Client: The target is a DUF4326 domain-containing protein from Halobacteria.

Its sequence: MTENESTRVGHCKQDDCSVYIGRGYDGEAMGDVEIGERGWLGNPYPLDDGYSREESIRLFALDLLERIDEDPQFRKALFDIQGETLGCWCHGLDEEEPACHGDVLARAIDAIQKRE

The starting minibinder: MSLKDKLELQQEFIEMMGLEDEFRQFLREHHGHHHHHHGDEEAEEELYKDQKKFFKHLARSEAERKKQQ

A model of the two together, with the target as the first chain:
Amino acid sequence: MTENESTRVGHCKQDDCSVYIGRGYDGEAMGDVEIGERGWLGNPYPLDDGYSREESIRLFALDLLERIDEDPQFRKALFDIQGETLGCWCHGLDEEEPACHGDVLARAIDAIQKRE
Amino acid sequence: MSLKDKLELQQEFIEMMGLEDEFRQFLREHHGHHHHHHGDEEAEEELYKDQKKFFKHLARSEAERKKQQ
């Protein structure tokens, strides 16, 4: 079995992140902007708005699943970024467990790739 | 994606989010029966539809809580 290439989450602070997954300049998030615009993968439920970590991640995951199911072009866009390093400001590189929506994205993208 | 692929993806999300018990409870409340499907593929279609209903149910409930905050 060949080595699996996985999608990873990195910090946007000058790391080798190739796909920005944070919110846009005005707080735009997934669903607020078109595919590929800044914020197209941003979390609509940030901790800054008072969501707990679990709530934020769960709500994002639910929105993501719905969008993947309803929007073939969105699903294809995720397919096209498999194996990239996803960058956001809300995920610390030093944390040992999932801390933000990027972990959900990485898992979903890898799952889409294996099924396409 | 094939039906099996879609089913596995949605099951993976349920497990990742720790919602297995909630999904089982949802099934009990919305099926409320011991119905056994005739074939495995028919059961997969039913499970996939149940997963979709579950996710739409959760998304609606969470969005409504958010609005009321």

Consultant: All the structures and binding outcomes here are computed predictions, not measurements.

Client: The first step is L9D/K66M. What do the original residues touch, and how does it go?

Consultant: Binder L9, in helix 1, grazes target I68, A108, A111 and R115, while binder K66, in helix 3, rests on target Y51. The pair is predicted to be deleterious, so the start remains the running best. The variant cannot be placed reliably on the target. A charged aspartate probably suits that largely nonpolar patch poorly, but either edit could be responsible.

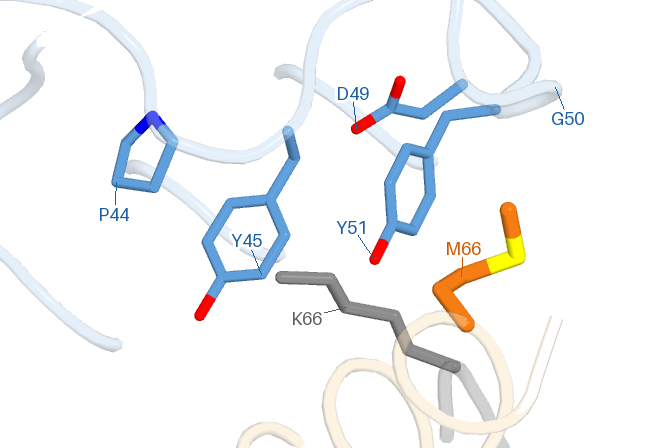
K66M near target Y45, D49, G50 and Y51, with the old side chain gray, the new one orange and target residues blue. The close-ups each come from a single predicted structure, whose polar contacts are dashed; the description keeps to bonds found in a majority of the models.

Client: What about H57Y?

Consultant: Binder H57, in helix 3, makes no lasting contact with the target. The edit is predicted to be neutral and is not kept. The variant's binding geometry is uncertain, though there is no evident interaction here to lose.

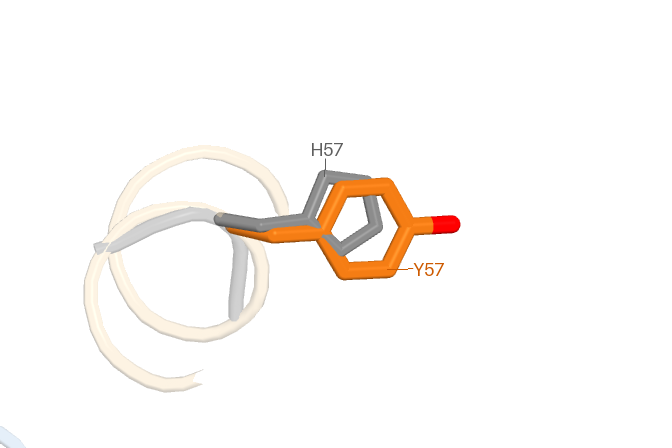
H57Y, with the variant overlaid on the earlier pose and no target residue close enough to draw.

Client: And F55L?

Consultant: Binder F55, in helix 3, lies against target L62 and L65. The variant comes out about level in the prediction, so phenylalanine stays. Leucine still reaches target L62 but no longer L65, while binder L9 gains contact with target A108. A smaller hydrophobic side chain apparently does much the same job.

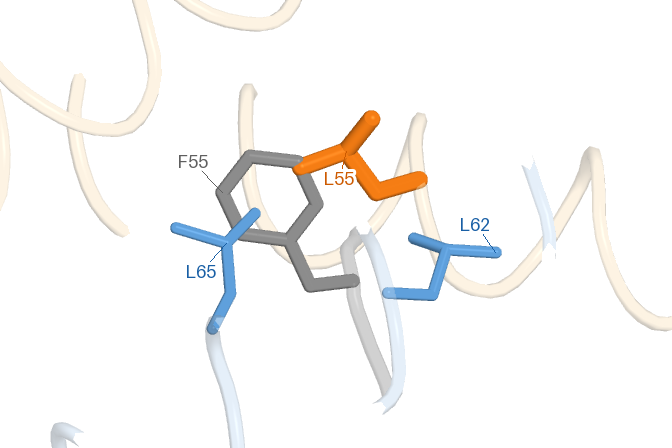
F55L beside target L62 and L65.

Client: How does E12I fare?

Consultant: Binder E12, in helix 1, lies along target R107 and forms a salt bridge with it. Predicted binding hardly changes, and the edit is dropped. With no reliable placement for the variant, contacts cannot explain why giving up the charge is tolerated.

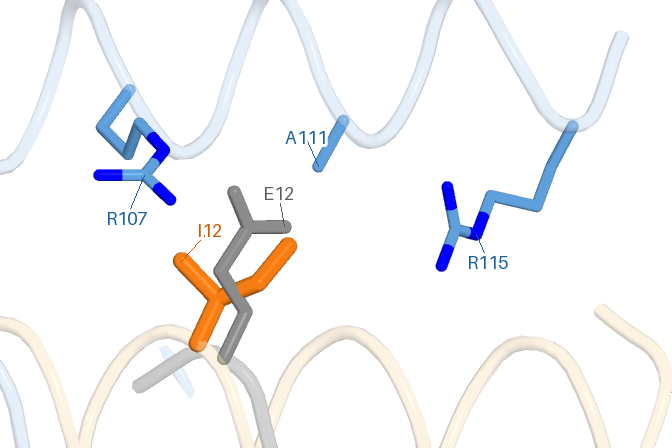
E12I near target R107, A111 and R115.

Client: What happens with A59K/A63K?

Consultant: Both sit in binder helix 3, where A59 just brushes target L62 and A63 has no steady partner. This step is predicted to improve binding and becomes the running best. Binder K59 forms salt bridges with target D63 and E66, while binder K56 loses its bridge to that same E66. Lysine plausibly reaches acidic groups that alanine cannot engage. Binder K63 finds no partner, making K59 the likelier contributor, though neither edit is tested alone.

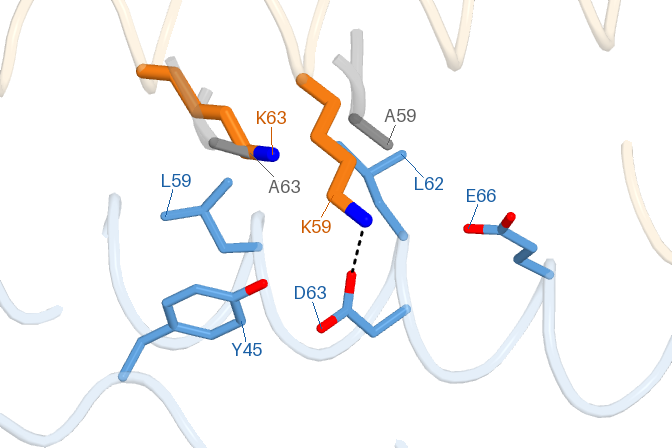
A59K/A63K with target L59, L62, D63 and E66.

Client: Next is M1L/Y48G.

Consultant: Binder M1, in the N-terminal loop, leans on target R75, and binder Y48, in helix 3, hydrogen-bonds to target D69. The result is a predicted loss, and neither edit is kept. Binder L1 still meets target R75, but G48 loses hold of the target, and a new salt bridge from binder K6 to target D69 does not compensate. Glycine may weaken the helix, although the two edits cannot be separated here.

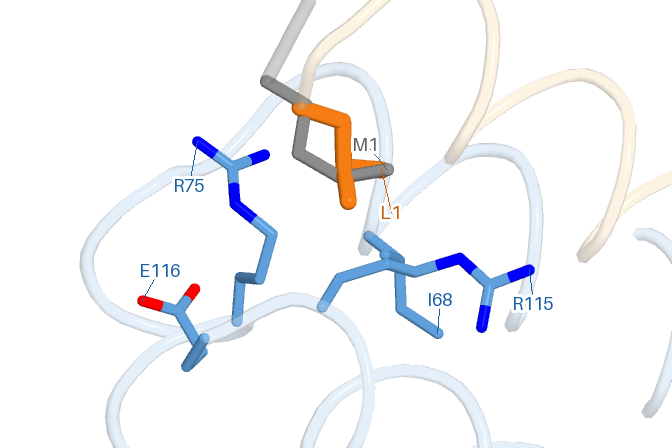
M1L near target I68, R75, R115 and E116.

Client: What does L7A/M17L do?

Consultant: Both are in binder helix 1. L7 has no regular target contact, and M17 rests on target A61. The pair comes out ahead in the prediction, and both edits carry forward. Binder A7 remains out of contact, and L17 still meets target A61. Elsewhere, binder K6 gains a salt bridge to target D69, and binder L9 settles against target A111. The helix may seat better, since alanine favors helices and leucine is less flexible than methionine, but neither edit can claim the credit alone.

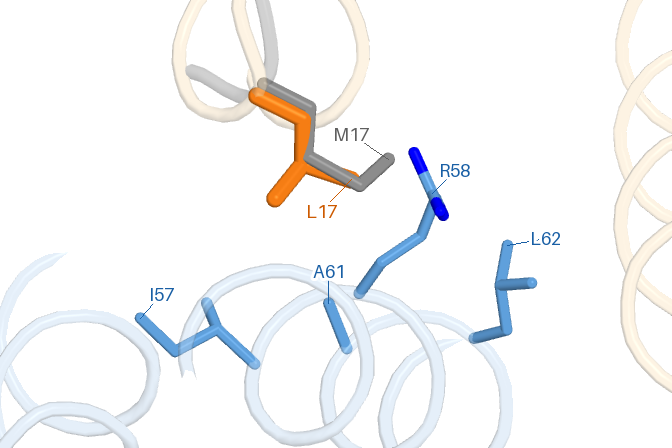
M17L beside target I57, R58, A61 and L62.

Client: How about Y48I?

Consultant: Binder Y48 both presses against and hydrogen-bonds to target D69. Replacing it is predicted to be neutral, so tyrosine stays. Isoleucine makes no steady target contact, suggesting that the hydrogen bond is dispensable. The earlier loss with M1L/Y48G may therefore owe more to glycine's flexibility or to M1L.

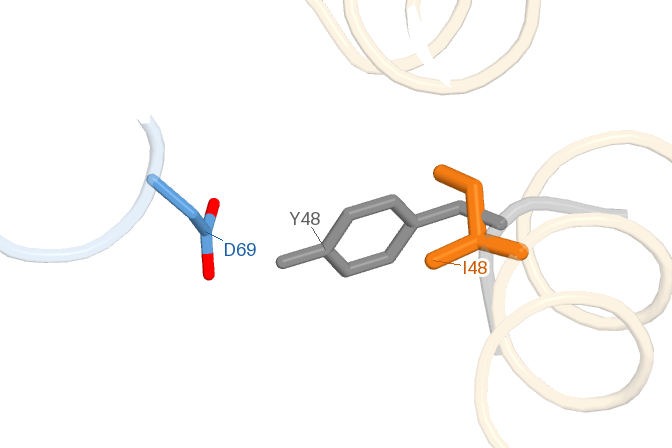
Y48I near target D69.

Client: And L17A?

Consultant: Binder L17 sits against target A61. Shortening it is predicted to impair binding, and leucine is retained. Alanine only skims target R58. Binder Q10 also loses contact with target L65, as does binder F13 with target L64. A longer nonpolar side chain, whether leucine or methionine, probably helps position this end of helix 1.

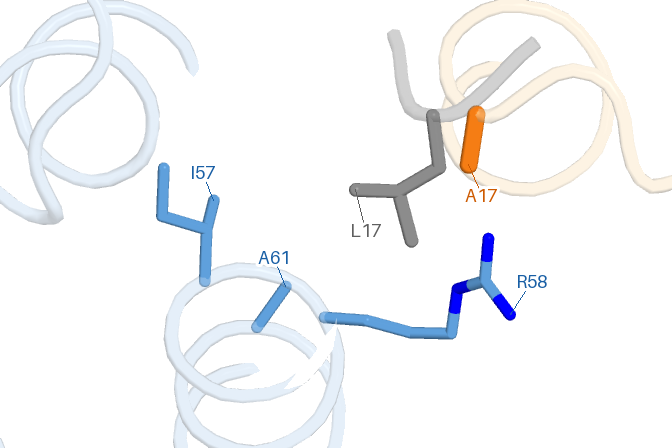
L17A with target I57, R58 and A61.

Client: What comes of E62L?

Consultant: Binder E62, in helix 3, touches target L59 and forms a salt bridge with target R58, but also lies near the like-charged target E55. The edit is predicted to be beneficial and joins the running best. The new leucine keeps the contact with target L59, and binder K66 now reaches target G50. Removing the repulsion and offering a nonpolar surface seemingly outweighs the lost salt bridge.

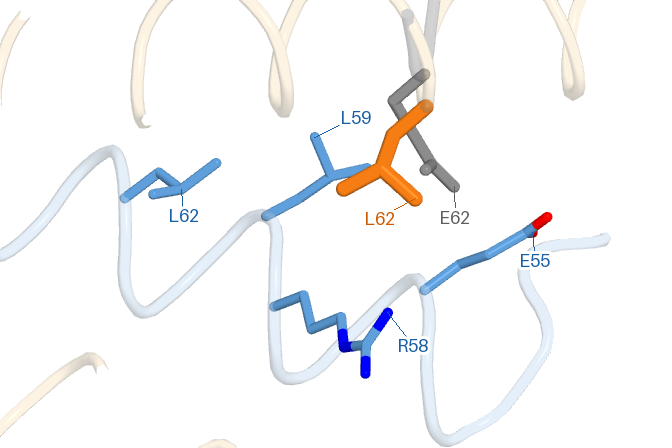
Binder E62L among target E55, R58, L59 and L62.

Client: The next step is H35Y.

Consultant: H35 lies in a binder loop with no steady target partner. The prediction is essentially unchanged, and the edit is set aside. Tyrosine finds no partner either, presumably being too far from the interface.

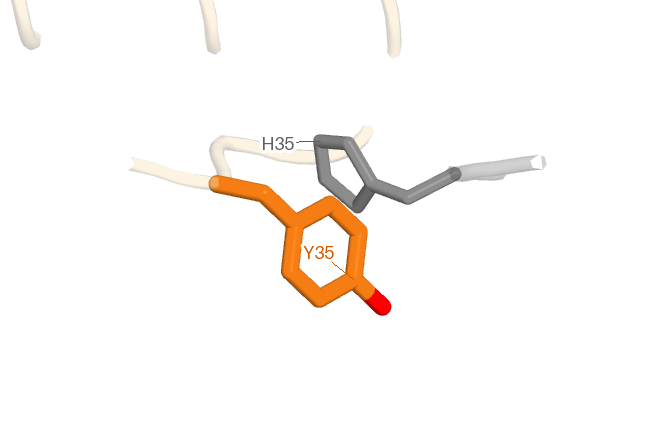
H35Y, with the old binder overlaid on the new pose and no target residue close enough to draw.

Client: What about D5P/F55S?

Consultant: Binder D5, in helix 1, touches target R115, and binder F55 covers target L62 and L65. This variant comes out behind in the prediction and is discarded. Proline still touches R115, but serine scarcely reaches the leucines, and binder K6 loses its salt bridge to target D69. A small polar residue likely leaves the hydrophobic patch poorly covered, and proline may disturb the helix. Either or both could matter.

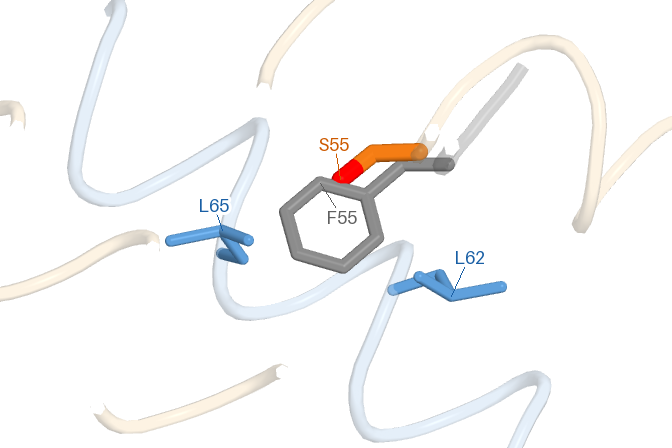
F55S beside target L62 and L65.

Client: And Q25R/L47V?

Consultant: Neither binder Q25, in helix 2, nor L47, in helix 3, consistently touches the target. Together the edits are predicted to be neutral, and they are not adopted. The replacements also stay out of contact, which probably explains the indifference.

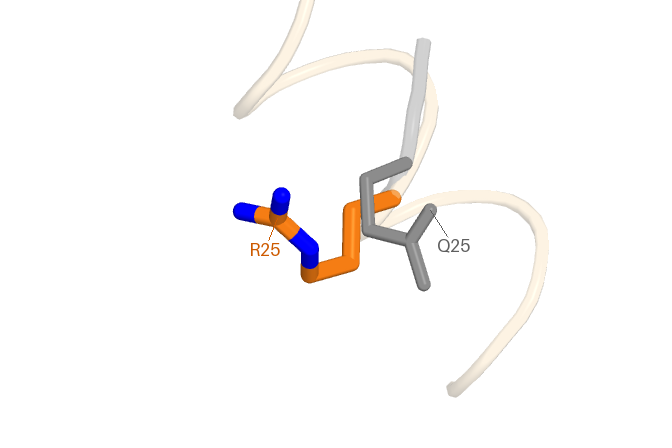
Q25R, with no target residue close enough to draw.

Client: How does F55Y turn out?

Consultant: Binder F55 again starts against target L62 and L65. Adding the hydroxyl brings a predicted loss, so phenylalanine remains. Tyrosine touches the same leucines, so contacts alone do not explain it. Its hydroxyl may be costly to bury there, which would fit leucine being tolerated and the serine-containing variant falling behind.

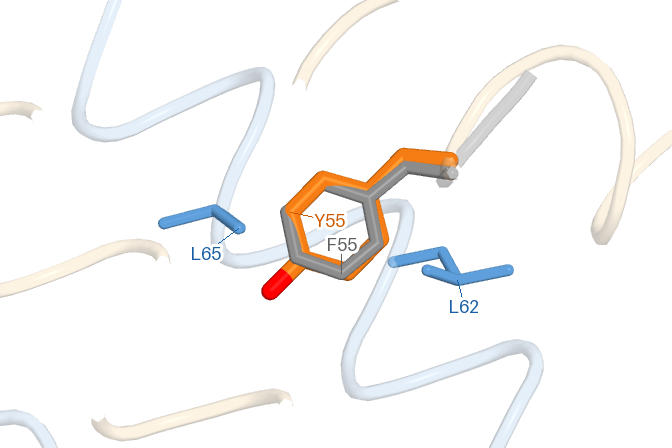
F55Y beside target L62 and L65.

Client: What happens with F13V?

Consultant: Binder F13, in helix 1, spreads across target A61, L64, L65 and A108. The edit gives a predicted gain and makes a new running best. Valine retains only target L65, but binder L9 gains target A111 and I112, and binder M16 gains target D103. Some contacts lapse, including binder L17 on target A61 and the bridge from binder K59 to target E66. The smaller side chain may let the helix settle so that its neighbors fit better.

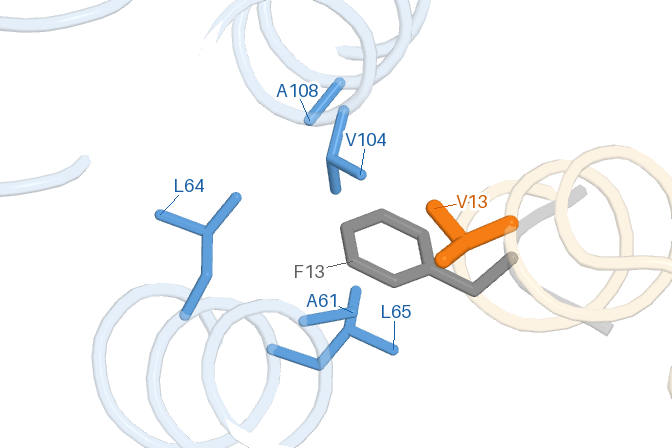
F13V among target A61, L64, L65, V104 and A108.

Client: What does H34Y do?

Consultant: Binder H34, in helix 2, has no persistent target contact. The variant ends roughly even in the prediction, and histidine stays. Tyrosine likewise engages nothing, so its larger ring appears to add little here.

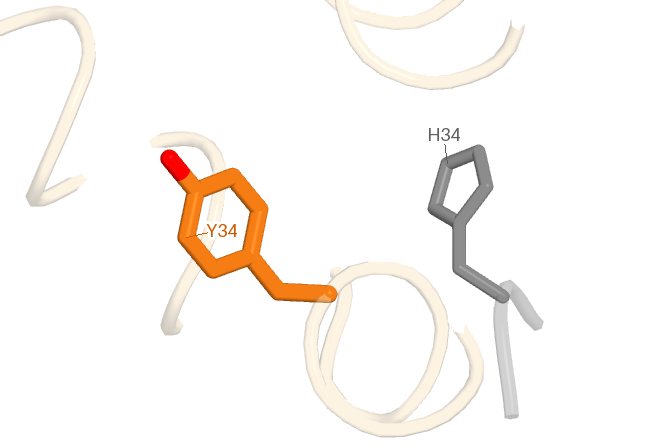
H34Y, with the old binder overlaid on the new pose and no target residue close enough to draw.

Client: And D5G?

Consultant: Binder D5 rests against target R115. The edit is predicted to be neutral and is not kept. Glycine only grazes R115, while binder M1 shifts from target R115 to I112. The aspartate side chain seems to contribute little.

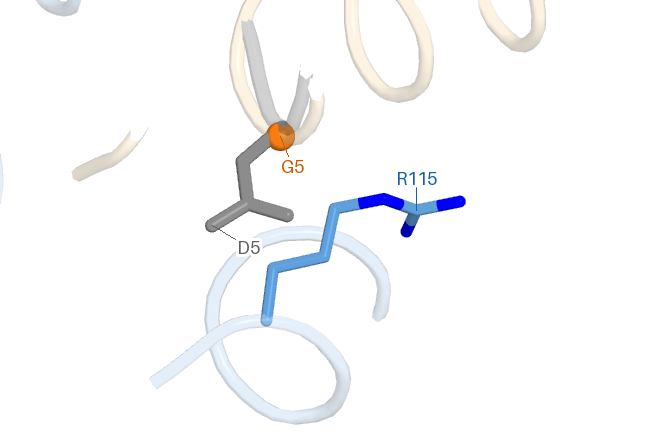
D5G near target R115.

Client: Which design is best overall?

Consultant: The one carrying L7A/F13V/M17L/A59K/E62L/A63K. It comes out far ahead of the start in the prediction, with a confidently modelled interface.

Its sequence: MSLKDKAELQQEVIEMLGLEDEFRQFLREHHGHHHHHHGDEEAEEELYKDQKKFFKHLKRSLKERKKQQ

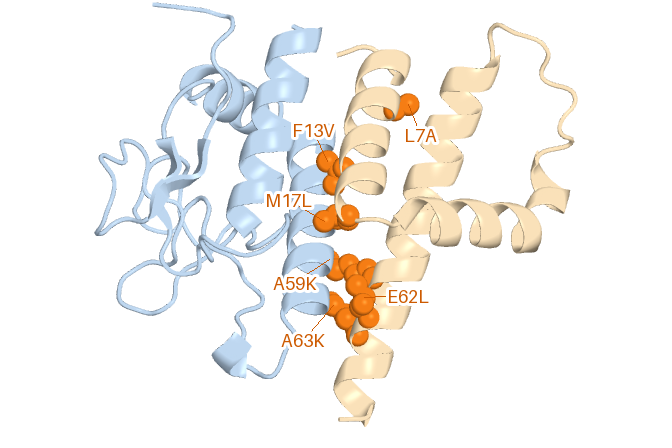
The whole final complex, with the target pale blue, the binder pale orange and side chains that differ from the start as orange spheres.

Client: So what does this target want from a binder?

Consultant: The predictions favor a nonpolar center, supplied by binder helices 1 and 3, over target L62, L65 and their surroundings. Binder position 55 suits phenylalanine or leucine. Size depends on the site: valine beats phenylalanine at binder position 13, whereas leucine beats alanine at 17, at least alongside F13. Binder L9 and M16 extend the modelled contact toward target I112 and V104. At binder position 62, leucine against target L59 is favored over glutamate near target E55.

Around that center, the predictions favor complementary charges. Binder K59, introduced together with K63, pairs with target D63. Binder K6 and K52 meet target D69, binder E8 meets target R115, and binder E22 meets target R58, though no edit tests these four directly. Some polar contacts appear optional, since E12I and Y48I are predicted to be neutral.

The things to avoid are tyrosine at binder position 55, alanine at 17 and an acid at 62. Paired edits also cast suspicion on aspartate at 9, serine at 55, glycine at 48 and proline at 5. Edits away from the interface, at binder positions 25, 34, 35, 47 and 57, bring no predicted gain.